Student: Which surface of the target does this nanobody cover?

Tutor: A mostly helical face of an XRE-family helix-turn-helix transcriptional regulator from Bacillaceae, where hydrophobic side chains lie among charged ones. Every structure here is computed, and every effect on binding is judged from a predicted interface rather than measured.

Student: The target sequence is: MENNKTIKIGRLLAKVRSVKRLSQEDVEWASHISRKTISNLENDEQIPNLYTFGKLAKALGMKPSDLLIEIEKNTNYLLVIDQETEEKD

The starting binder is: QVQLVESGGGLVQPGGSLRLSCAASRSISSFFWAGWYRQAPGKERESVASHFNSGLTLYADSVKGRFTISRDNAKNTVYLQMNSLKPEDTAVYYCTTLEQDGTELSWGQGTQVTVSS

Predicted starting complex, target first:
Amino acid sequence: MENNKTIKIGRLLAKVRSVKRLSQEDVEWASHISRKTISNLENDEQIPNLYTFGKLAKALGMKPSDLLIEIEKNTNYLLVIDQETEEKD
Amino acid sequence: QVQLVESGGGLVQPGGSLRLSCAASRSISSFFWAGWYRQAPGKERESVASHFNSGLTLYADSVKGRFTISRDNAKNTVYLQMNSLKPEDTAVYYCTTLEQDGTELSWGQGTQVTVSS
């Protein structure tokens, strides 16, 4: 079974962290999200819940809404949501 | 390899304005992110302004309302308009970019801004 409809946001999260010049350890310290969880998020092994997302955005120096805008514009986020909410019958 | 050349720095009195320019050797429409960092004597480099390819702009709290980042795709140039300058803004200002396909920031050589009476 192919998993081509999985939301893929990890690379974007890593790029935002990179332009902020933060290590995963820096984000862990600022967010209280473990480095293992941060790595899993950046490798698309886990999708953050709303609270984890908010803590991540704050650690990256962004409003959660601004981080969501970048996700919408630079990942398959909206595409996957549209596909999953369409009728398939 | 993208090359970045800053210009527009100089000496200015408090309350004055400067506009920094950053000319890129490649189309800036291919950038994921472009921004300005600054480094004051004895301090680490800090982010000043960010411009994402989405159109989102972000600013350090210390410069909000005074600085504006913008870009001109036709001229392949990123700008930083600095108004109401304070002595605390004295620093070397660096233009930086991350290309859409890139993994590392590209850096200019920096331009000095000095705000002094």

Both are numbered sequentially, without an antibody numbering scheme. In round 1, will F32Y and F52Y let the binder engage the target more strongly?

Tutor: No, far less strongly, by prediction. F32 in CDR1 lies against target L12, K15 and N74, and F52 in CDR2 against target E70. With tyrosines there, no reliable binding arrangement emerges. Burying an added hydroxyl may be costly at either site. The start remains the working design.

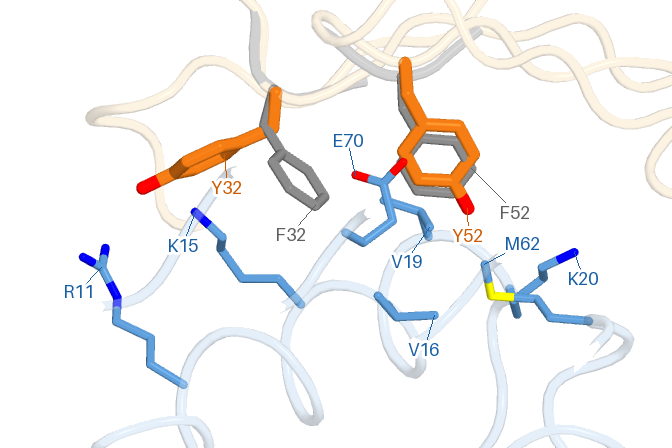
F52Y and F32Y are overlaid on the earlier pose, with old side chains gray, new ones orange and target residues, including K15, V19 and E70, blue. These views use one predicted model apiece and draw its polar contacts as dashes; a bond that most other predictions lack is treated as absent in the text.

Student: Do L58F, L98V and D101E in round 2 leave affinity intact?

Tutor: No, predicted affinity drops, so none is kept. F58 preserves the contact with target M62, and E101 gains a backbone hydrogen bond to target R11. However, the shorter V98 in CDR3 keeps target V19 while losing K15, and binder L105 slips off target V19. Thinner packing may outweigh the new bond.

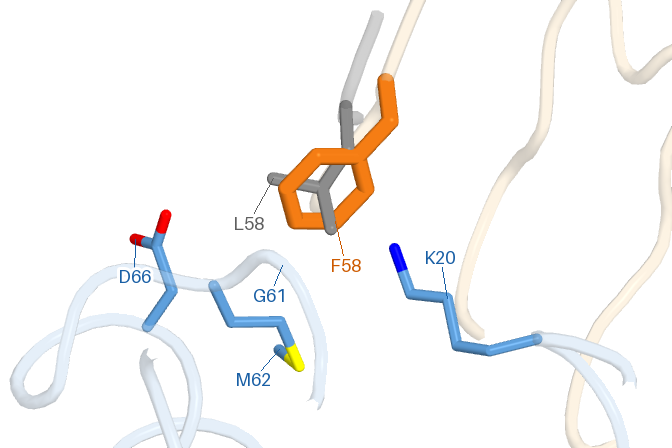
L58F is shown with target K20, M62 and D66.

Student: For round 3, does the S54L and L58E variant retain, exceed or fall short of the working design's binding?

Tutor: It is predicted to fall far short. In CDR2, S54 hydrogen-bonds to target E70 and rests against K73, while L58 touches target M62. The variant cannot be placed with confidence. Leucine cannot supply serine's side-chain bond, though neither replacement can be blamed alone.

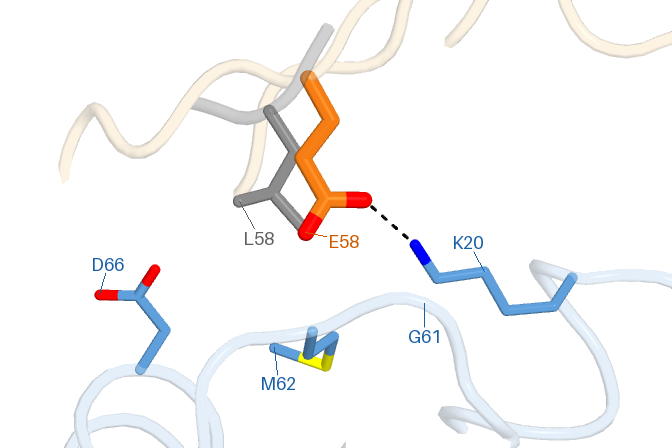
L58E appears beside target K20, M62 and D66.

Student: Does round 4's variant, N53L with L98D, bind more tightly or more loosely?

Tutor: Far more loosely in the prediction, with no dependable pose. Leucine lacks the amide with which N53 bonds to target N74. Aspartate puts a charge where L98 meets target K15 and V19, probably a poor match for the valine despite the nearby lysine.

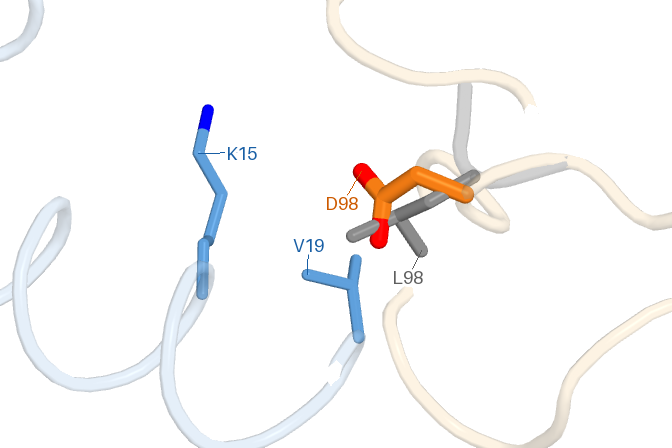
L98D is overlaid on the earlier pose beside target K15 and V19.

Student: Will L56S and G102R strengthen engagement in round 5?

Tutor: No, it is expected to be much weaker. L56 in CDR2 lies along target D66 and E70, while G102 in CDR3 only grazes target R11. The variant's placement is uncertain, but serine may cover too little surface, and arginine may repel that target arginine.

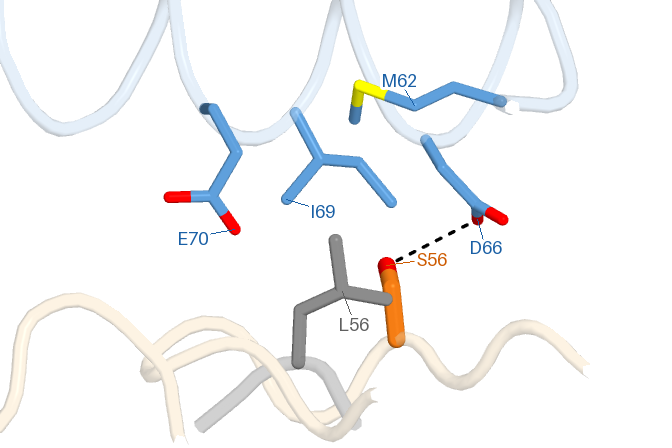
L56S is shown with target M62, D66, I69 and E70.

Student: Does affinity survive F32D, F52L and L58Y in round 6?

Tutor: No, computed affinity falls sharply, and no convincing complex forms. Two aromatic rings leave the interface, and a larger side chain replaces the leucine on target M62. A charged D32 beside hydrophobic target L12 is one plausible cost.

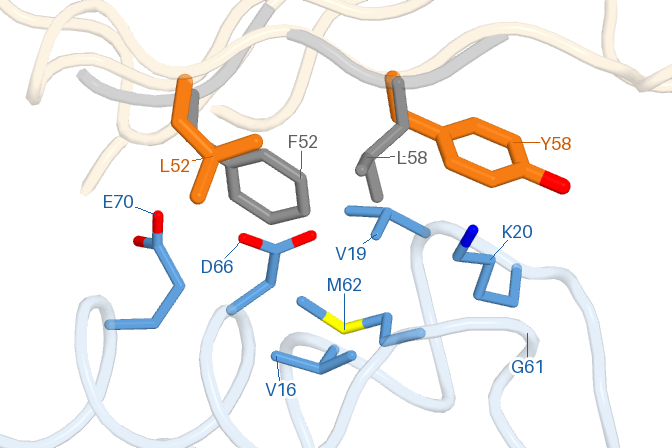
L58Y and F52L are overlaid on the earlier pose near target V19, M62 and E70.

Student: In round 7, do F32W, F52Y and L98T match, exceed or fall short of the working design?

Tutor: They fall far short in predicted binding, leaving the pose unresolved. Binder positions 32 and 52 stay aromatic, but ring size and polarity may matter. Threonine also offers target K15 and V19 less hydrophobic surface than L98 does.

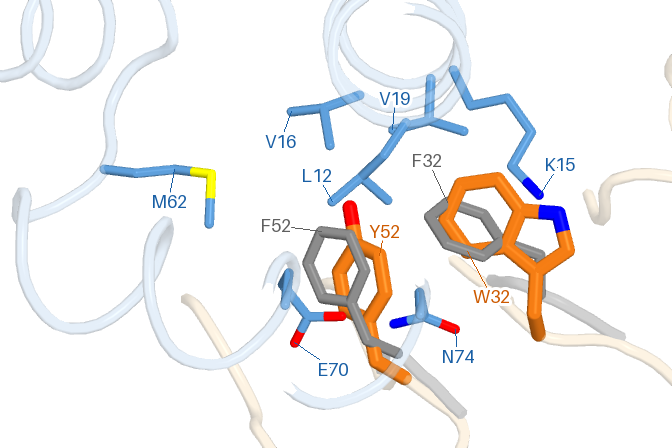
F32W and F52Y are overlaid on the earlier pose near target L12, K15, V19 and E70.

Student: Is binding tighter or looser with F52A and D101N in round 8?

Tutor: Much looser, as modelled, with no trustworthy pose. Alanine removes the ring lying on target E70, and asparagine neutralizes a residue that just brushes target R11. Losing the ring seems the likelier cause, though it is not isolated.

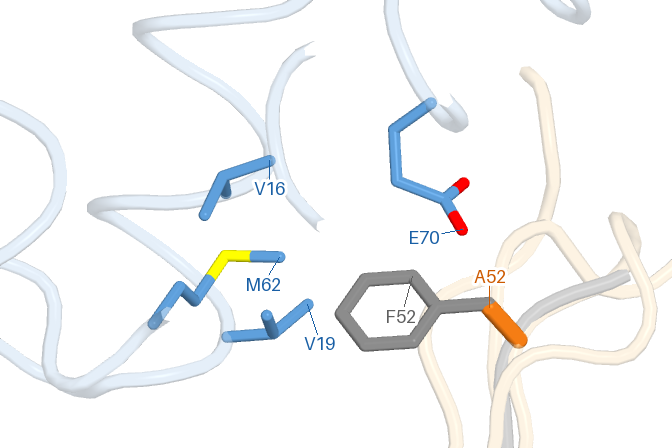
F52A is overlaid on the earlier pose beside target V16, V19, M62 and E70.

Student: Will W33Y and T103L in round 9 let the binder engage more strongly?

Tutor: Yes, more strongly, by prediction, and both enter the working design. In CDR3, T103 hardly reaches target S18, whereas L103 nestles against target A14 and K15 and makes a backbone hydrogen bond to S18. Y33 keeps tryptophan's contact with target V19, which binder F52 now also touches. Leucine probably suits the alanine and the lysine's hydrocarbon stem, but either replacement could contribute.

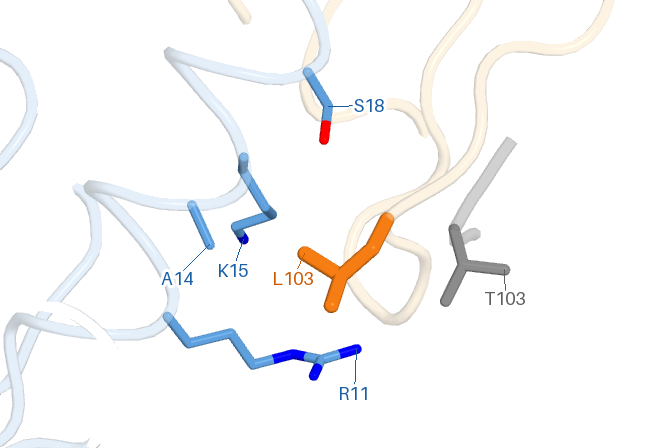
T103L is shown with target R11, A14, K15 and S18.

Student: Do Y33W and N53W in round 10 leave affinity intact?

Tutor: Predicted affinity actually increases, so both are carried forward. The restored W33 still sits on target V19. W53 gives up asparagine's hydrogen bond to target N74 and finds no lasting contact, while binder F52 gains target M62. The contacts do not clearly explain this improvement.

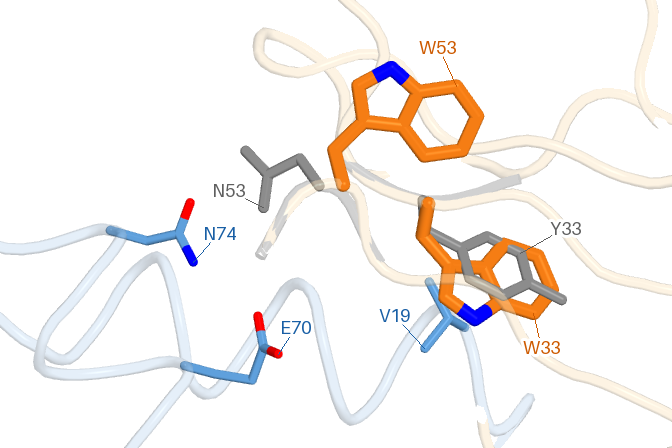
Y33W and N53W appear with target V19, E70 and N74.

Student: Does round 11's L98I, L103V and L105A variant retain, exceed or fall short of that binding?

Tutor: It is computed to fall far short. I98 trades target K15 for S18 while keeping V19. V103 loses leucine's packing against target R11 and A14, and A105 no longer holds target V19 or R21. CDR2 also loses contact with target M62 and E70. Together, these CDR3 side chains seem too short or differently shaped to cover the helix.

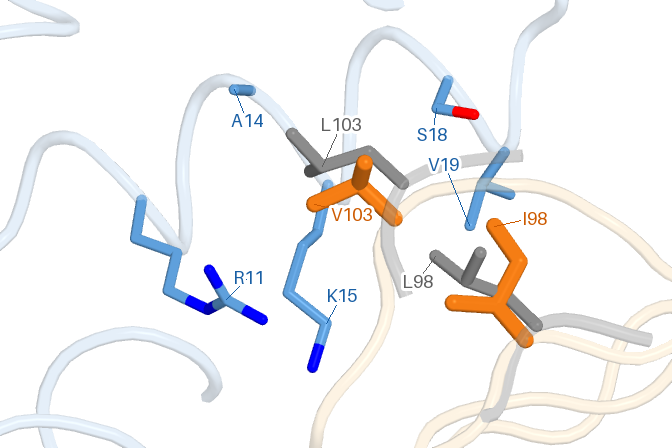
L103V and L98I are shown with target R11, A14, K15, S18 and V19.

Student: Do F32I, F52L and G102T in round 12 tighten or loosen binding?

Tutor: They are predicted to loosen it greatly, with no settled pose. F32 now touches target L12, K15 and V19, and F52 spans target V19, M62 and E70. Branched side chains may not reproduce those flat surfaces, though replacing the marginally contacting G102 could also matter.

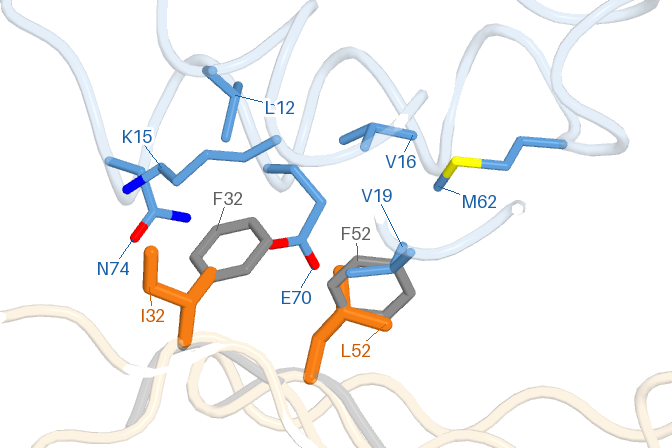
F52L and F32I are overlaid on the earlier pose near target L12, V19, M62 and E70.

Student: Will L56I, D101L and L105Y give stronger engagement in round 13?

Tutor: No, modelled engagement is far weaker. In the working design, L56 lies on target D66 and E70, D101 makes a backbone hydrogen bond to target R11, and L105 touches target V19 and R21. Tyrosine may crowd its site, or losing aspartate may disturb CDR3, but there is no reliable pose to decide from.

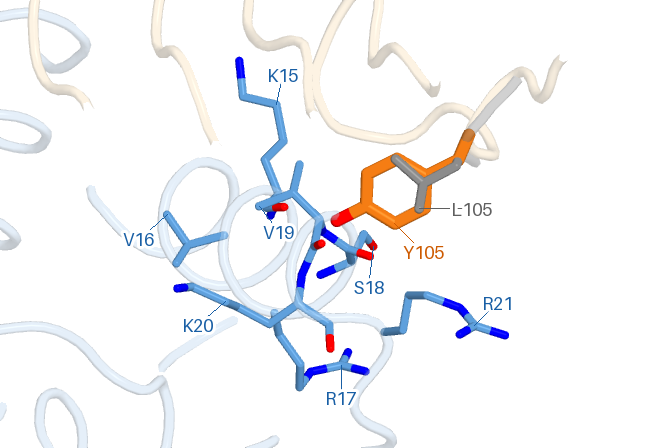
L105Y is overlaid on the earlier pose beside target S18, V19 and R21.

Student: Is affinity preserved with S54R, L56W and L58P in round 14?

Tutor: No, expected affinity plunges, and the binder has no clear placement. Arginine removes the hydroxyl that bonds to target E70, tryptophan adds bulk over target D66, and proline may distort the strand facing target M62.

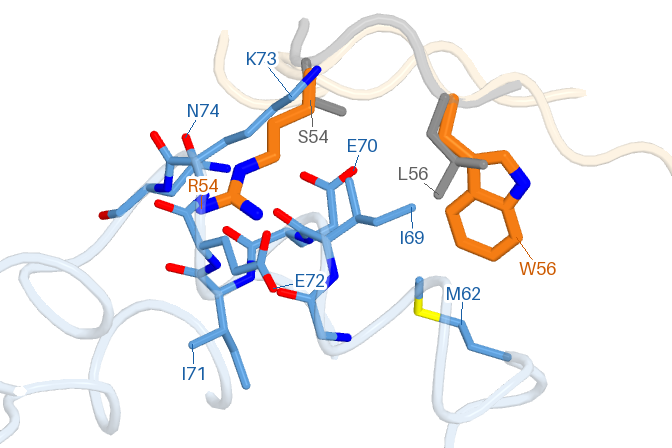
S54R and L56W are overlaid on the earlier pose near target I69, E70 and K73.

Student: In round 15, do L98G and D101A retain, exceed or fall short of the working design's binding?

Tutor: They fall far short in the prediction, with no credible pose. Glycine removes the side chain covering target K15 and V19 and may loosen CDR3. Alanine could in principle keep the backbone bond to target R11, but lacks a complementary charge.

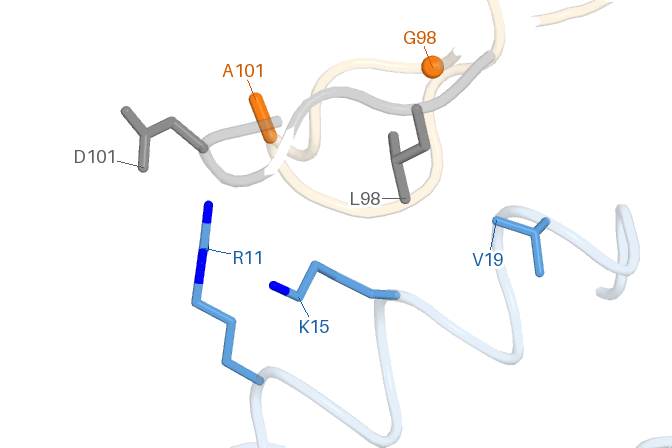
L98G and D101A are overlaid on the earlier pose beside target R11, K15 and V19.

Student: Does round 16's G102S and L105F variant bind more tightly or more loosely?

Tutor: Far more loosely, as computed. S102, like glycine, only skims target R11 and K15. F105 adds target S18 to leucine's contacts, and binder Q100 gains a hydrogen bond to target N74. Yet framework Y37 loses its bond to the target V19 backbone, and F52 and S54 lose packing on target M62 and K73, respectively. The larger ring may push the binder out of position.

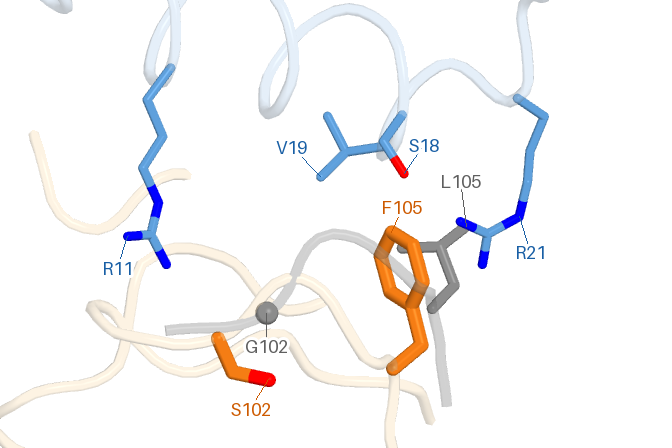
L105F and G102S appear with target R11, S18, V19 and R21.

Student: Will S54Y and L56D in round 17 make the binder engage more strongly?

Tutor: No, it is predicted to engage far less strongly, and its position is uncertain. Tyrosine may be too large for serine's place against target E70 and K73. Aspartate brings a negative charge toward target D66 and E70, where repulsion is likely.

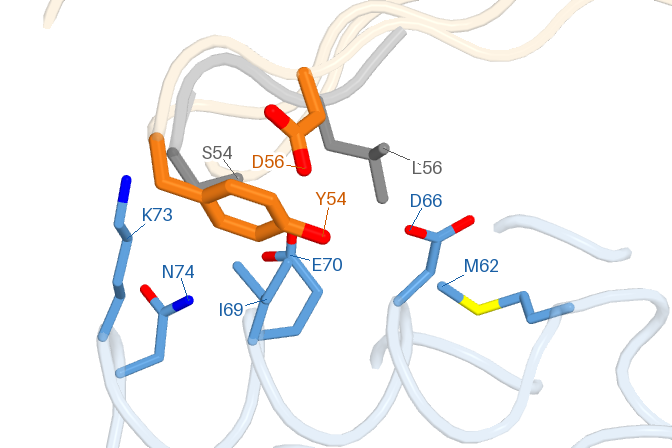
S54Y and L56D are overlaid on the earlier pose near target D66, E70 and K73.

Student: Do L58E, Q100D and G102M in round 18 leave affinity intact?

Tutor: Computed affinity actually rises, and all three join the working design. E58 exchanges packing on target M62 for a salt bridge with target K20, although it sits near the like-charged target D66. D100 keeps the backbone bond to target K15 and adds a salt bridge to it. M102 remains peripheral, while F52 loses target M62 and L56 loses target E70. Pairing with the lysines plausibly outweighs those costs. L58E also appears in round 3, which suggests that S54L or the different background accounts for that loss.

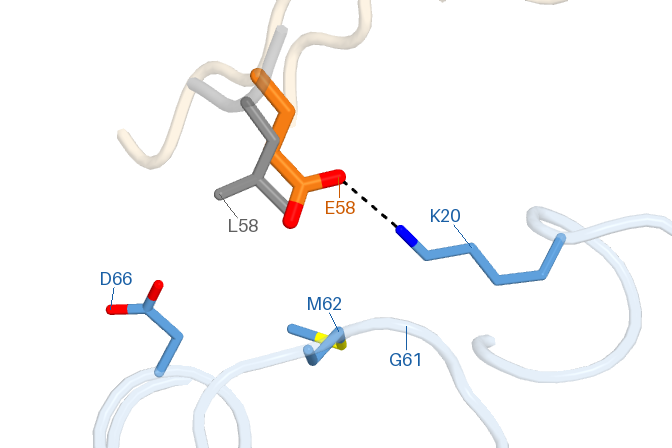
L58E is shown with target K20, G61, M62 and D66.

Student: Does round 19's L56I and L105H variant retain, exceed or fall short of that binding?

Tutor: It retains about the same predicted binding, so the working design stays unchanged. I56 reaches target I69 and E70 as well as D66. H105 keeps leucine's packing and hydrogen-bonds to the backbone of target S18 and V19. However, D100 and L103 lose their backbone bonds to target K15 and S18, so gains and losses may cancel.

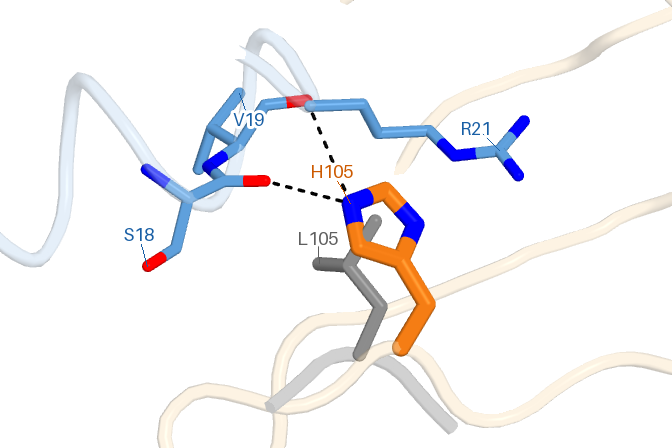
L105H appears beside target S18, V19 and R21.

Student: Which design is best overall?

Tutor: The one from round 18, predicted to bind far better than the start. It carries N53W, L58E, Q100D, G102M and T103L.

Its sequence is: QVQLVESGGGLVQPGGSLRLSCAASRSISSFFWAGWYRQAPGKERESVASHFWSGLTEYADSVKGRFTISRDNAKNTVYLQMNSLKPEDTAVYYCTTLEDDMLELSWGQGTQVTVSS

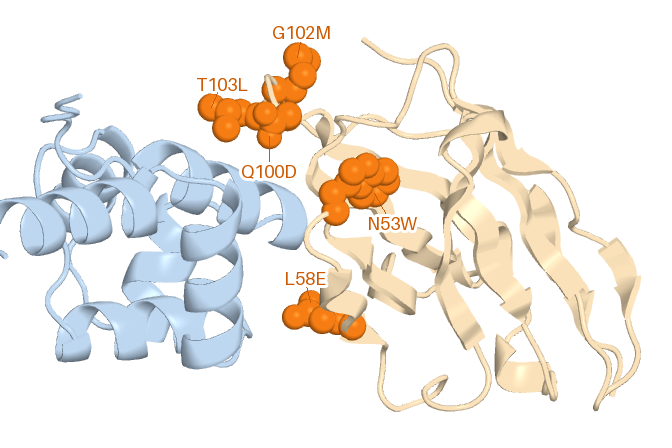
The whole final complex shows the target in pale blue and the binder in pale orange, with side chains that differ from the start as orange spheres.

Student: What does this target want from a binder?

Tutor: The predictions favor hydrophobic cover around target V19, from the binder's aromatic F32, W33 and F52 and its L98 and L105, with L103 extending over target R11, A14 and K15. Framework Y37 bonds to the target V19 backbone and, with framework W107, lies against target R21. Around this core, they favor a small hydrogen-bonding S54 facing target E70, a backbone bond from D101 to target R11, and acidic side chains at binder positions 58 and 100 facing target K20 and K15. Isoleucine at 56 and histidine at 105 are tolerated together.

They disfavor variants that replace F32 or F52, shorten the CDR3 leucines, enlarge S54, make position 56 small or acidic, or put phenylalanine or tyrosine at 105. Because every round combines replacements, each of these single-position preferences is an inference.